# Fitting a two-helix minibinder to a response regulator receiver domain

The site on this target, a response regulator receiver domain-containing protein from Desulfotignum, posed a mixed chemical problem. Greasy side chains lay beside charged ones and beside loops with exposed backbone. A binder had to cover the nonpolar surface without leaving polar groups buried and unpaired.

Target sequence: MIYAVLAAKDKQTFEKMAGVLQQSPMDIQWTDTGKSVLERISRAGEKGEKIDLVIMDETLADMTGRELVEQVTMTSPMTSCVAVSTLSADEFHETYEGYGVLMQLPPAPDAESGEKLVAILKKLNLIVI

Starting binder, 79 residues: MSEEEKYLIRKIKEFRDEYVPTFLERIEIAEELVEEFEEEGDEEELEAFKFIRDQLISKYIRTLKRLIEEIEEFLERNN

Predicted starting complex, target first:
């Protein structure tokens, strides 16, 4: 079981992708702020639990996705991140260097985005079949 | 032992026992996948896993540097 938090201002943003992710052994929680993501990570740590994956939209209600990636890495380096971005591939690679981001997602990611992410997670042994 | 020392020891053990083996395993997996996709000529997957490999390595280095900085700050305050 992999524990994921999906962060976007609008829950609808990730619904298509989440439909694909839910076909894997994944627990998915949704929130609209970076602060709530960080609170969930802190609360899980206090209970000896984990948040394995955070998927964040480019802009949240209280911070950017880029700011959230940095905060997640600082507080929970074992947590993997996947980020929505409109940057070019080269610019994304530079902007997100050092945070262990697994892939760039397009805005309003769809079923194909979910399939690509699941494939990556399986190949890296984050999801075990 | 001070609370600050207890905190740093816990961070060092967490890095040694959890972060290092996990990061190295994921980096090794990514490197093996890069080699596999390079042989197959799958350019899209090759670029994706080169990116992932580089990301895992840079995060490992960032996490290590941060731990070193925390230790150095502690030593400076206590000298």
């Amino acid at each position: 079981m992999i524990y994921a938090v999906l962060a976007a201002k609008d829950k609808q943003t990730f619904e298509k992708m989440a439909g694909v992710l839910q076909q894997s052994p994944m627990d998915i929680q949704w929130t609209d702020t970076g602060k709530s993501v960080l609170e969930r990570i802190s609360r899980a740590g206090e209970k000896g639990e984990k948040i394995d994956l955070v998927i964040m939209d480019e802009t949240l209600a209280d911070m950017t996705g880029r700011e959230l990636v940095e905060q997640v890495t600082m507080t929970s380096p074992m947590t993997s991140c996947v980020a929505v971005s409109t940057l070019s591939a080269d610019e994304f690679h530079e902007t997100y260097e050092g945070y262990g981001v697994l892939m760039q997602l397009p805005p309003a990611p769809d079923a194909e985005s979910g399939e690509k992410l699941v494939a990556i997670l399986k190949k890296l042994n984050l999801i075990v079949i | 032992m001070s609370e600050e020392e207890k905190y740093l020891i816990r961070k060092i053990k967490e890095f040694r026992d959890e972060y290092v083996p996990t990061f190295l395993e994921r980096i090794e997996i990514a490197e093996e996948l890069v080699e596999e996709f390079e042989e197959e000529g799958d350019e899209e997957e090759l670029e994706a896993f080169k990116f992932i490999r580089d990301q895992l390595i840079s995060k490992y280095i960032r996490t290590l540097k941060r731990l070193i900085e925390e230790i150095e700050e502690f030593l400076e305050r206590n000298n």

All structures and outcomes described here were predicted computationally, not measured by experiment.

The binder's first helix lay against target P77, M78 and K123 through L126. Its second helix met target F92, H93, the loop from E97 to L102, and I120, and also reached P77 and L124. Each trial made two substitutions in the binder and was compared with the reference, the best design up to that point.

## Trial 1: F51→H and R62→P

With F51→H and R62→P, the design ranked about level with the reference, which was kept. Binder F51 had rested on target F92 and H93; histidine gave up F92 but hydrogen-bonded to H93, perhaps an even exchange. Proline lost the arginine's contacts with target G98 and Y99. It also tends to disrupt helices, so the lack of a penalty was hard to explain.

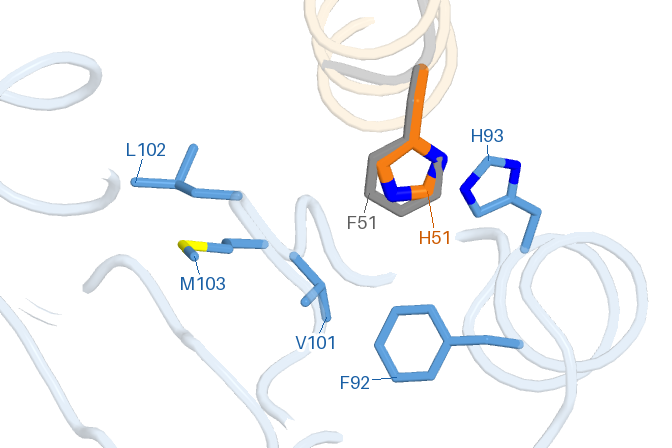
F51→H near target F92 and H93, with the old side chain gray, the new one orange and target residues blue. Only one of the repeated predictions is pictured each time, with dashes for its possible hydrogen bonds; some don't hold up in repeat predictions, and the text doesn't count them.

## Trial 2: E25→L and R62→Y

The combination of E25→L and R62→Y was predicted to be neutral and was not adopted. Binder position 25 made no lasting contact in either form. Tyrosine at 62 lost the hydrogen bond to the target's G98 backbone but lay against T73, M74 and Y99, so its broad ring may have compensated through packing.

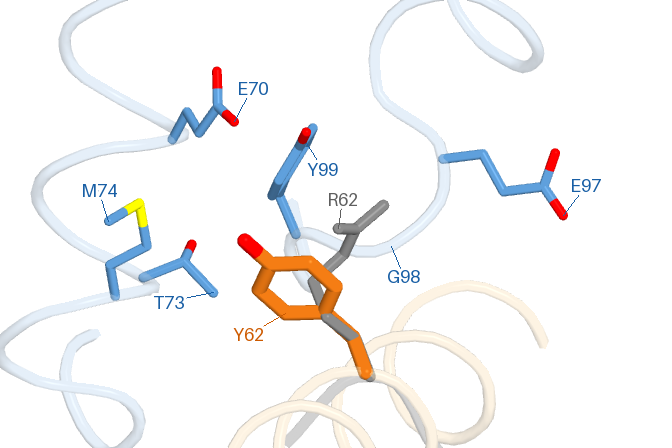
R62→Y with target T73, M74, G98 and Y99.

## Trial 3: Y19→V and F49→H

The design carrying Y19→V and F49→H was less likely to bind, by the model, and was dropped. Binder Y19 had covered target P77 and M78, whereas valine reached only M78. Binder F49 had nestled among target I120, K123 and L124, whereas the more polar histidine just grazed K123. Both substitutions removed nonpolar contact, and either could have been responsible.

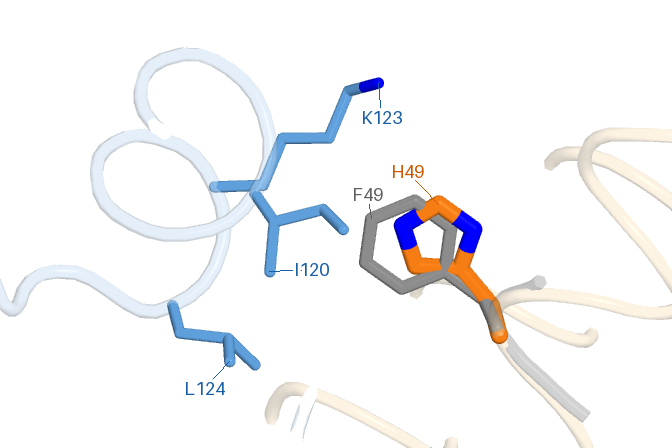
F49→H beside target I120, K123 and L124.

## Trial 4: E18→Y and Q55→V

E18→Y together with Q55→V was strongly disfavored by the calculation, and the reference stood. Tyrosine at 18 increased contact with target M78. Binder Q55, however, had hydrogen-bonded to the backbone of target Y96, G100 and V101, and valine merely leaned on G100. A glutamine amide can both donate and accept hydrogen bonds, so its removal probably left the loop short of partners.

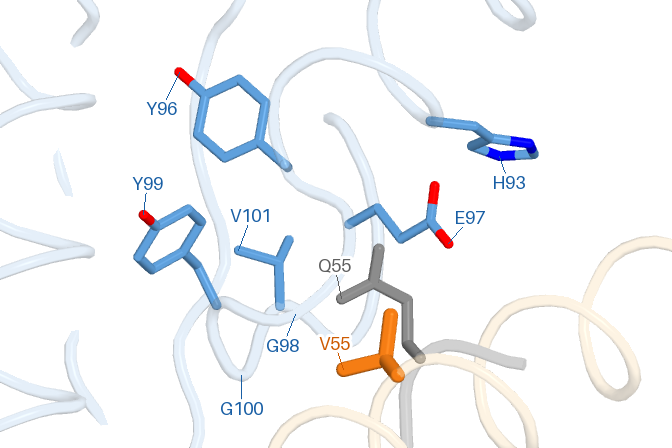
Q55→V at the target stretch from Y96 to V101.

## Trial 5: E44→K and K59→E

Two charge reversals, E44→K and K59→E, ranked worse and were discarded. The first broke a salt bridge to target K116. Binder K59 had stretched past target T73, P77, Y99 and G100 to hydrogen-bond with the backbone of P77 and T79; glutamate touched only G100. A carboxylate cannot donate to backbone carbonyls as lysine does, which plausibly contributed.

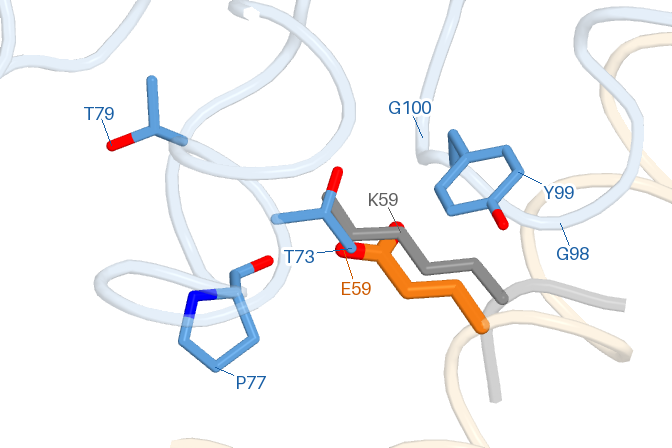
K59→E among target T73, P77, T79, Y99 and G100.

## Trial 6: E44→L and I52→L

E44→L with I52→L left the ranking essentially unchanged, and neither was retained. Leucine at 52 still met target L102 and L124, though no longer I120. The salt bridge to target K116 disappeared again, this time without an overall cost. That suggested it was dispensable and pointed toward binder K59 as the larger loss in trial 5.

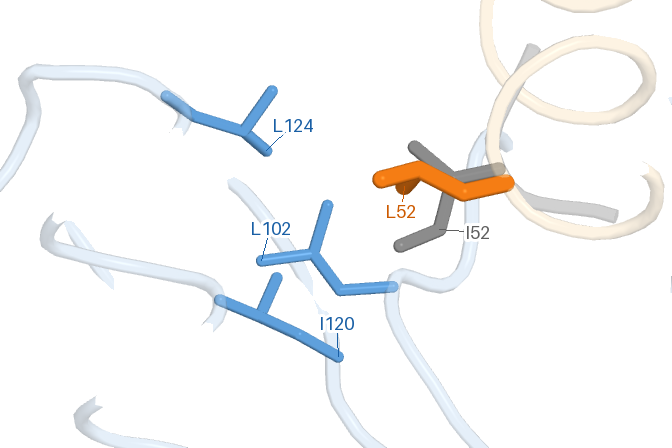
I52→L facing target L102, I120 and L124.

## Trial 7: Q55→F and K59→T

The pair Q55→F and K59→T was predicted to be highly deleterious and was rejected. Phenylalanine sat against target V101, while the short threonine only brushed the residues that lysine had lain along. All the backbone hydrogen bonds from both binder positions vanished. Nonpolar bulk apparently could not replace them, though the two losses could not be weighed separately.

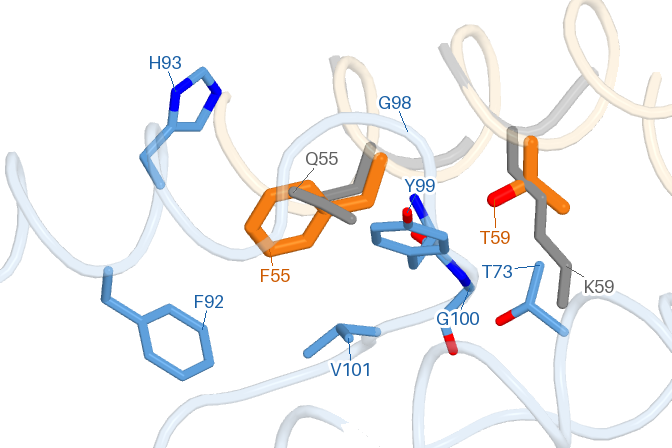
Q55→F and K59→T near target T73 and G98 through V101.

## Trial 8: E44→R and Q55→K

After E44→R and Q55→K, the design ranked far worse, so the reference remained. Arginine at 44 found no stable partner. Lysine at 55 looked well connected, with hydrogen bonds to target H93 and a salt bridge to E97, but it abandoned the glutamine's backbone bonds. Binder S58 also lost its bond to target G98. The new polar contacts seemed a poor substitute for those that fitted the loop.

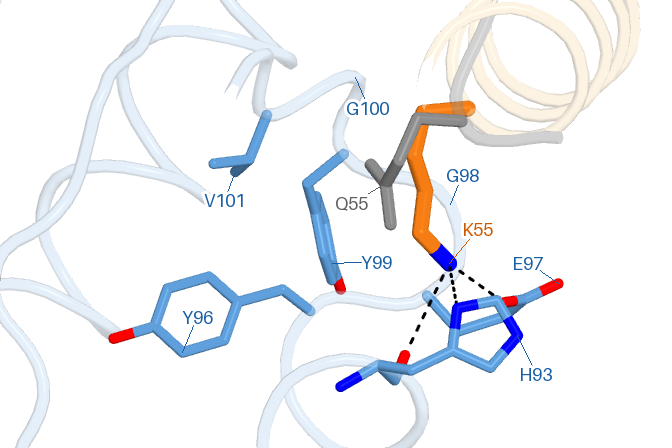
Q55→K with target H93, E97 and the loop through V101.

## Trial 9: F37→Y and E72→K

F37→Y and E72→K were together predicted to be beneficial, and this design became the reference. Binder F37 had pressed against target K123; the tyrosine, with its added hydroxyl, hydrogen-bonded to it. Binder position 72 stayed clear of the target, while binder F23 picked up target M78 and binder R66 picked up M74. The hydrogen bond was a plausible cause, but neither substitution was tested alone.

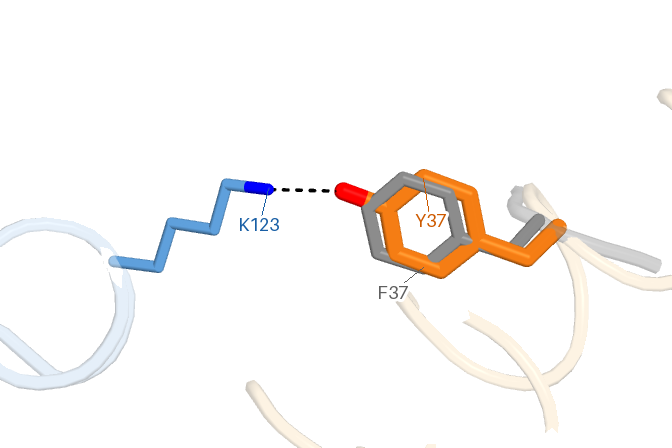
F37→Y next to target K123.

## Trial 10: S58→K and R66→Q

The calculation was indifferent to S58→K with R66→Q, and they were not carried forward. Lysine at 58 exchanged serine's hydrogen bond to the target's G98 backbone for a salt bridge with E97. Glutamine at 66 bonded to the backbone of target M74, against which arginine had packed. Each position traded one interaction for another, perhaps of similar worth.

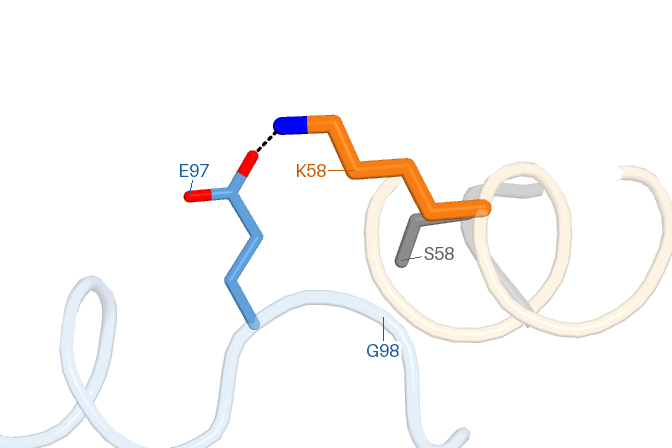
S58→K beside target E97 and G98.

## Trial 11: E18→S and S58→D

E18→S plus S58→D made binding less likely, by the model, and both were set aside. Binder position 18 only skimmed target M78 before and after. Aspartate at 58 lost the hydrogen bond to target G98 and placed a negative charge near E97. Since lysine had been tolerated there, repulsion was a reasonable explanation.

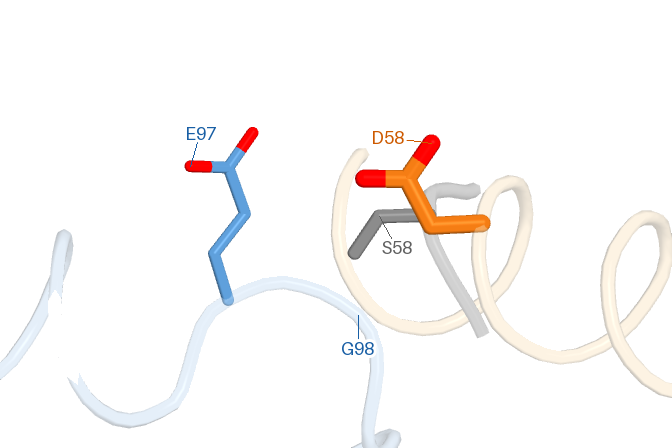
S58→D beside target E97 and G98.

## Trial 12: I29→Y and R66→K

The design with I29→Y and R66→K ranked much worse and did not replace the reference. Tyrosine kept the isoleucine's contact with target L124 and added packing and a hydrogen bond to N125. Lysine at 66 rested on target M74, as arginine had. These contacts did not account for the decline.

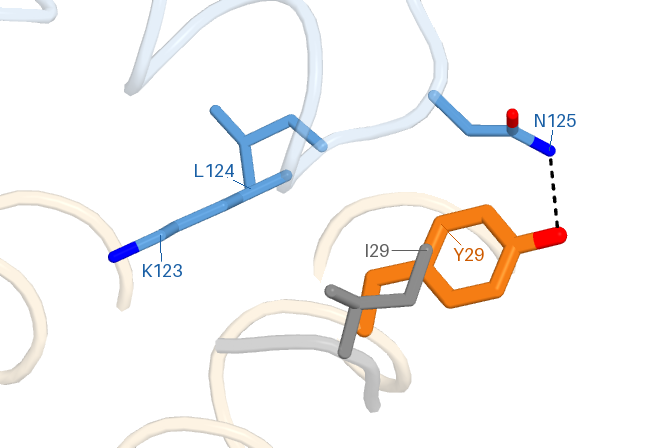
I29→Y near target L124 and N125.

## Trial 13: R62→L and K65→E

R62→L and K65→E were disfavored by the calculation and left behind. Binder position 65 never engaged the target. Leucine at 62 stayed on target Y99 but lost the bond to the G98 backbone, as did nearby binder S58. The arginine's bond alone was an incomplete explanation, because proline and tyrosine had also lacked it without an overall penalty.

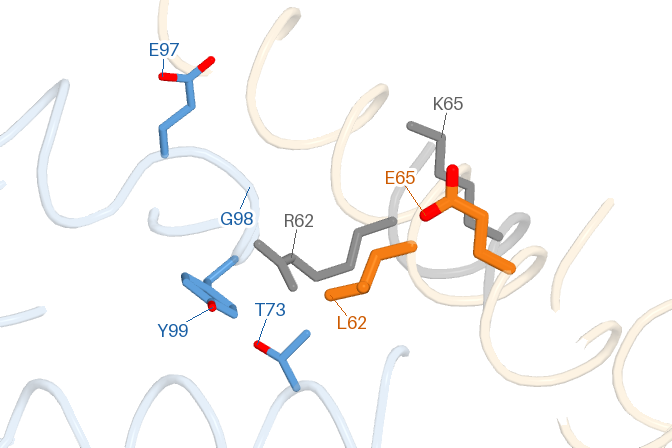
R62→L and K65→E near target E97, G98 and Y99.

## Trial 14: I29→Y and R62→I

Combining I29→Y with R62→I made the design far less likely to bind, by the model, and the reference held. Tyrosine again bonded to target N125, this time leaving L124. Isoleucine at 62 touched target G98 but lost the hydrogen bond and Y99. A second steep decline with tyrosine at 29 suggested that the ring fitted poorly, although its companion substitutions may have contributed.

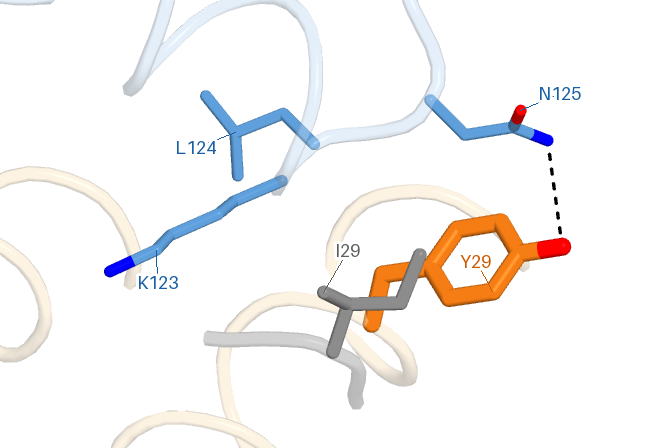
I29→Y alongside target K123, L124 and N125.

## Trial 15: F51→I and S58→V

F51→I with S58→V was predicted to be severely deleterious and was not kept. Isoleucine lost target F92 and scarcely reached H93, where both phenylalanine and histidine had laid a flat ring. Valine at 58 contacted target G98 but offered no polar interaction, and binder Q55 lost its bond to the target's Y96 backbone. Either substitution could have caused the drop.

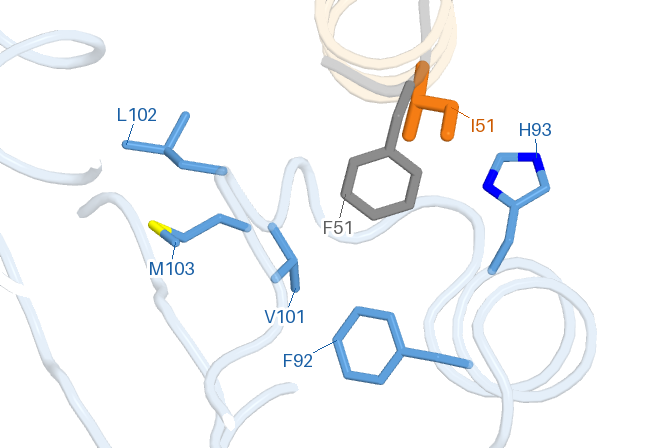
F51→I facing target F92 and H93.

## Trial 16: T22→G and T63→V

T22→G and T63→V were favored by the calculation, and both entered the reference. Glycine largely withdrew binder position 22 from target M78, while binder R26 gained packing and a backbone hydrogen bond there, possibly using the freed space. Valine at 63 kept the contact with target P77, replacing threonine's hydroxyl with a methyl that may better suit the nonpolar ring. The gain could not be assigned to either alone.

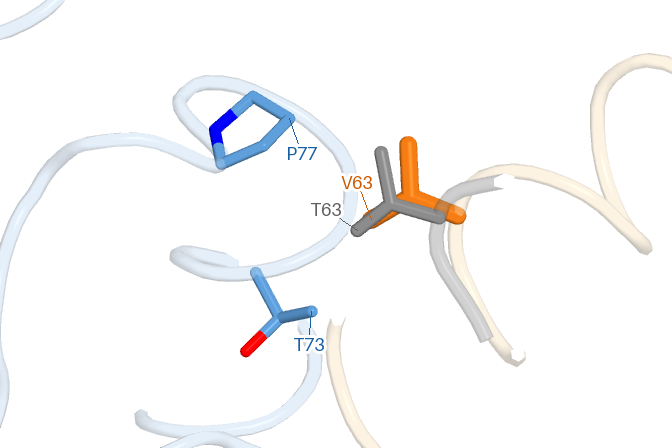
T63→V with target T73 and P77.

## What the predictions favor at this site

The best design overall came from trial 16 and ranked better than the start, with a confidently predicted interface. It carried T22→G, F37→Y, T63→V and E72→K.

Final binder: MSEEEKYLIRKIKEFRDEYVPGFLERIEIAEELVEEYEEEGDEEELEAFKFIRDQLISKYIRVLKRLIEEIKEFLERNN

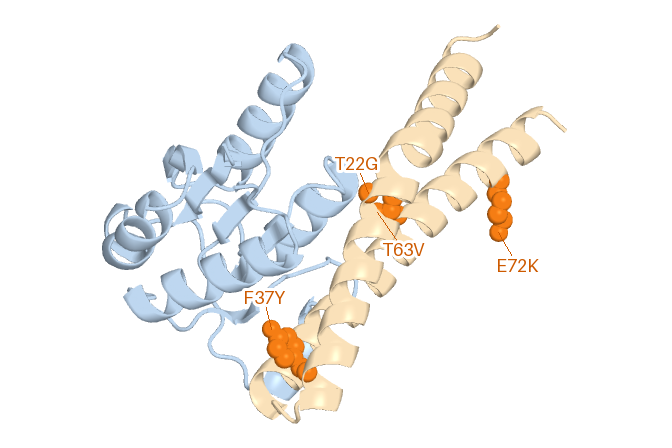
The final complex, with the target pale blue, the binder pale orange and side chains that differ from the start as orange spheres.

Because substitutions came in pairs, the preferences at single positions remained inferences. The predictions most consistently favored binder Q55 and K59, long polar side chains that hydrogen-bonded to the target's loop backbone. Every design that replaced either ranked worse.

Around that center, the model favored nonpolar cover: binder Y19, F23 and V63 at target P77 and M78, and F49 with isoleucine or leucine at 52 in the patch around target L124. Binder position 51 appeared to need a ring against target H93, and position 58 a serine or lysine able to pair with the loop. Tyrosine at 37, bonded to target K123, and glycine at 22 belonged to the favored pairs. Position 62 tolerated some variety, but arginine was never bettered, and the salt bridge from binder E44 seemed optional.

The calculations argued against an acid near target E97, valine at 58, tyrosine at 29, leucine or isoleucine at 62, and smaller replacements for the aromatics at 19 and 49. Above all, they disfavored giving up the backbone hydrogen bonds of binder Q55 and K59.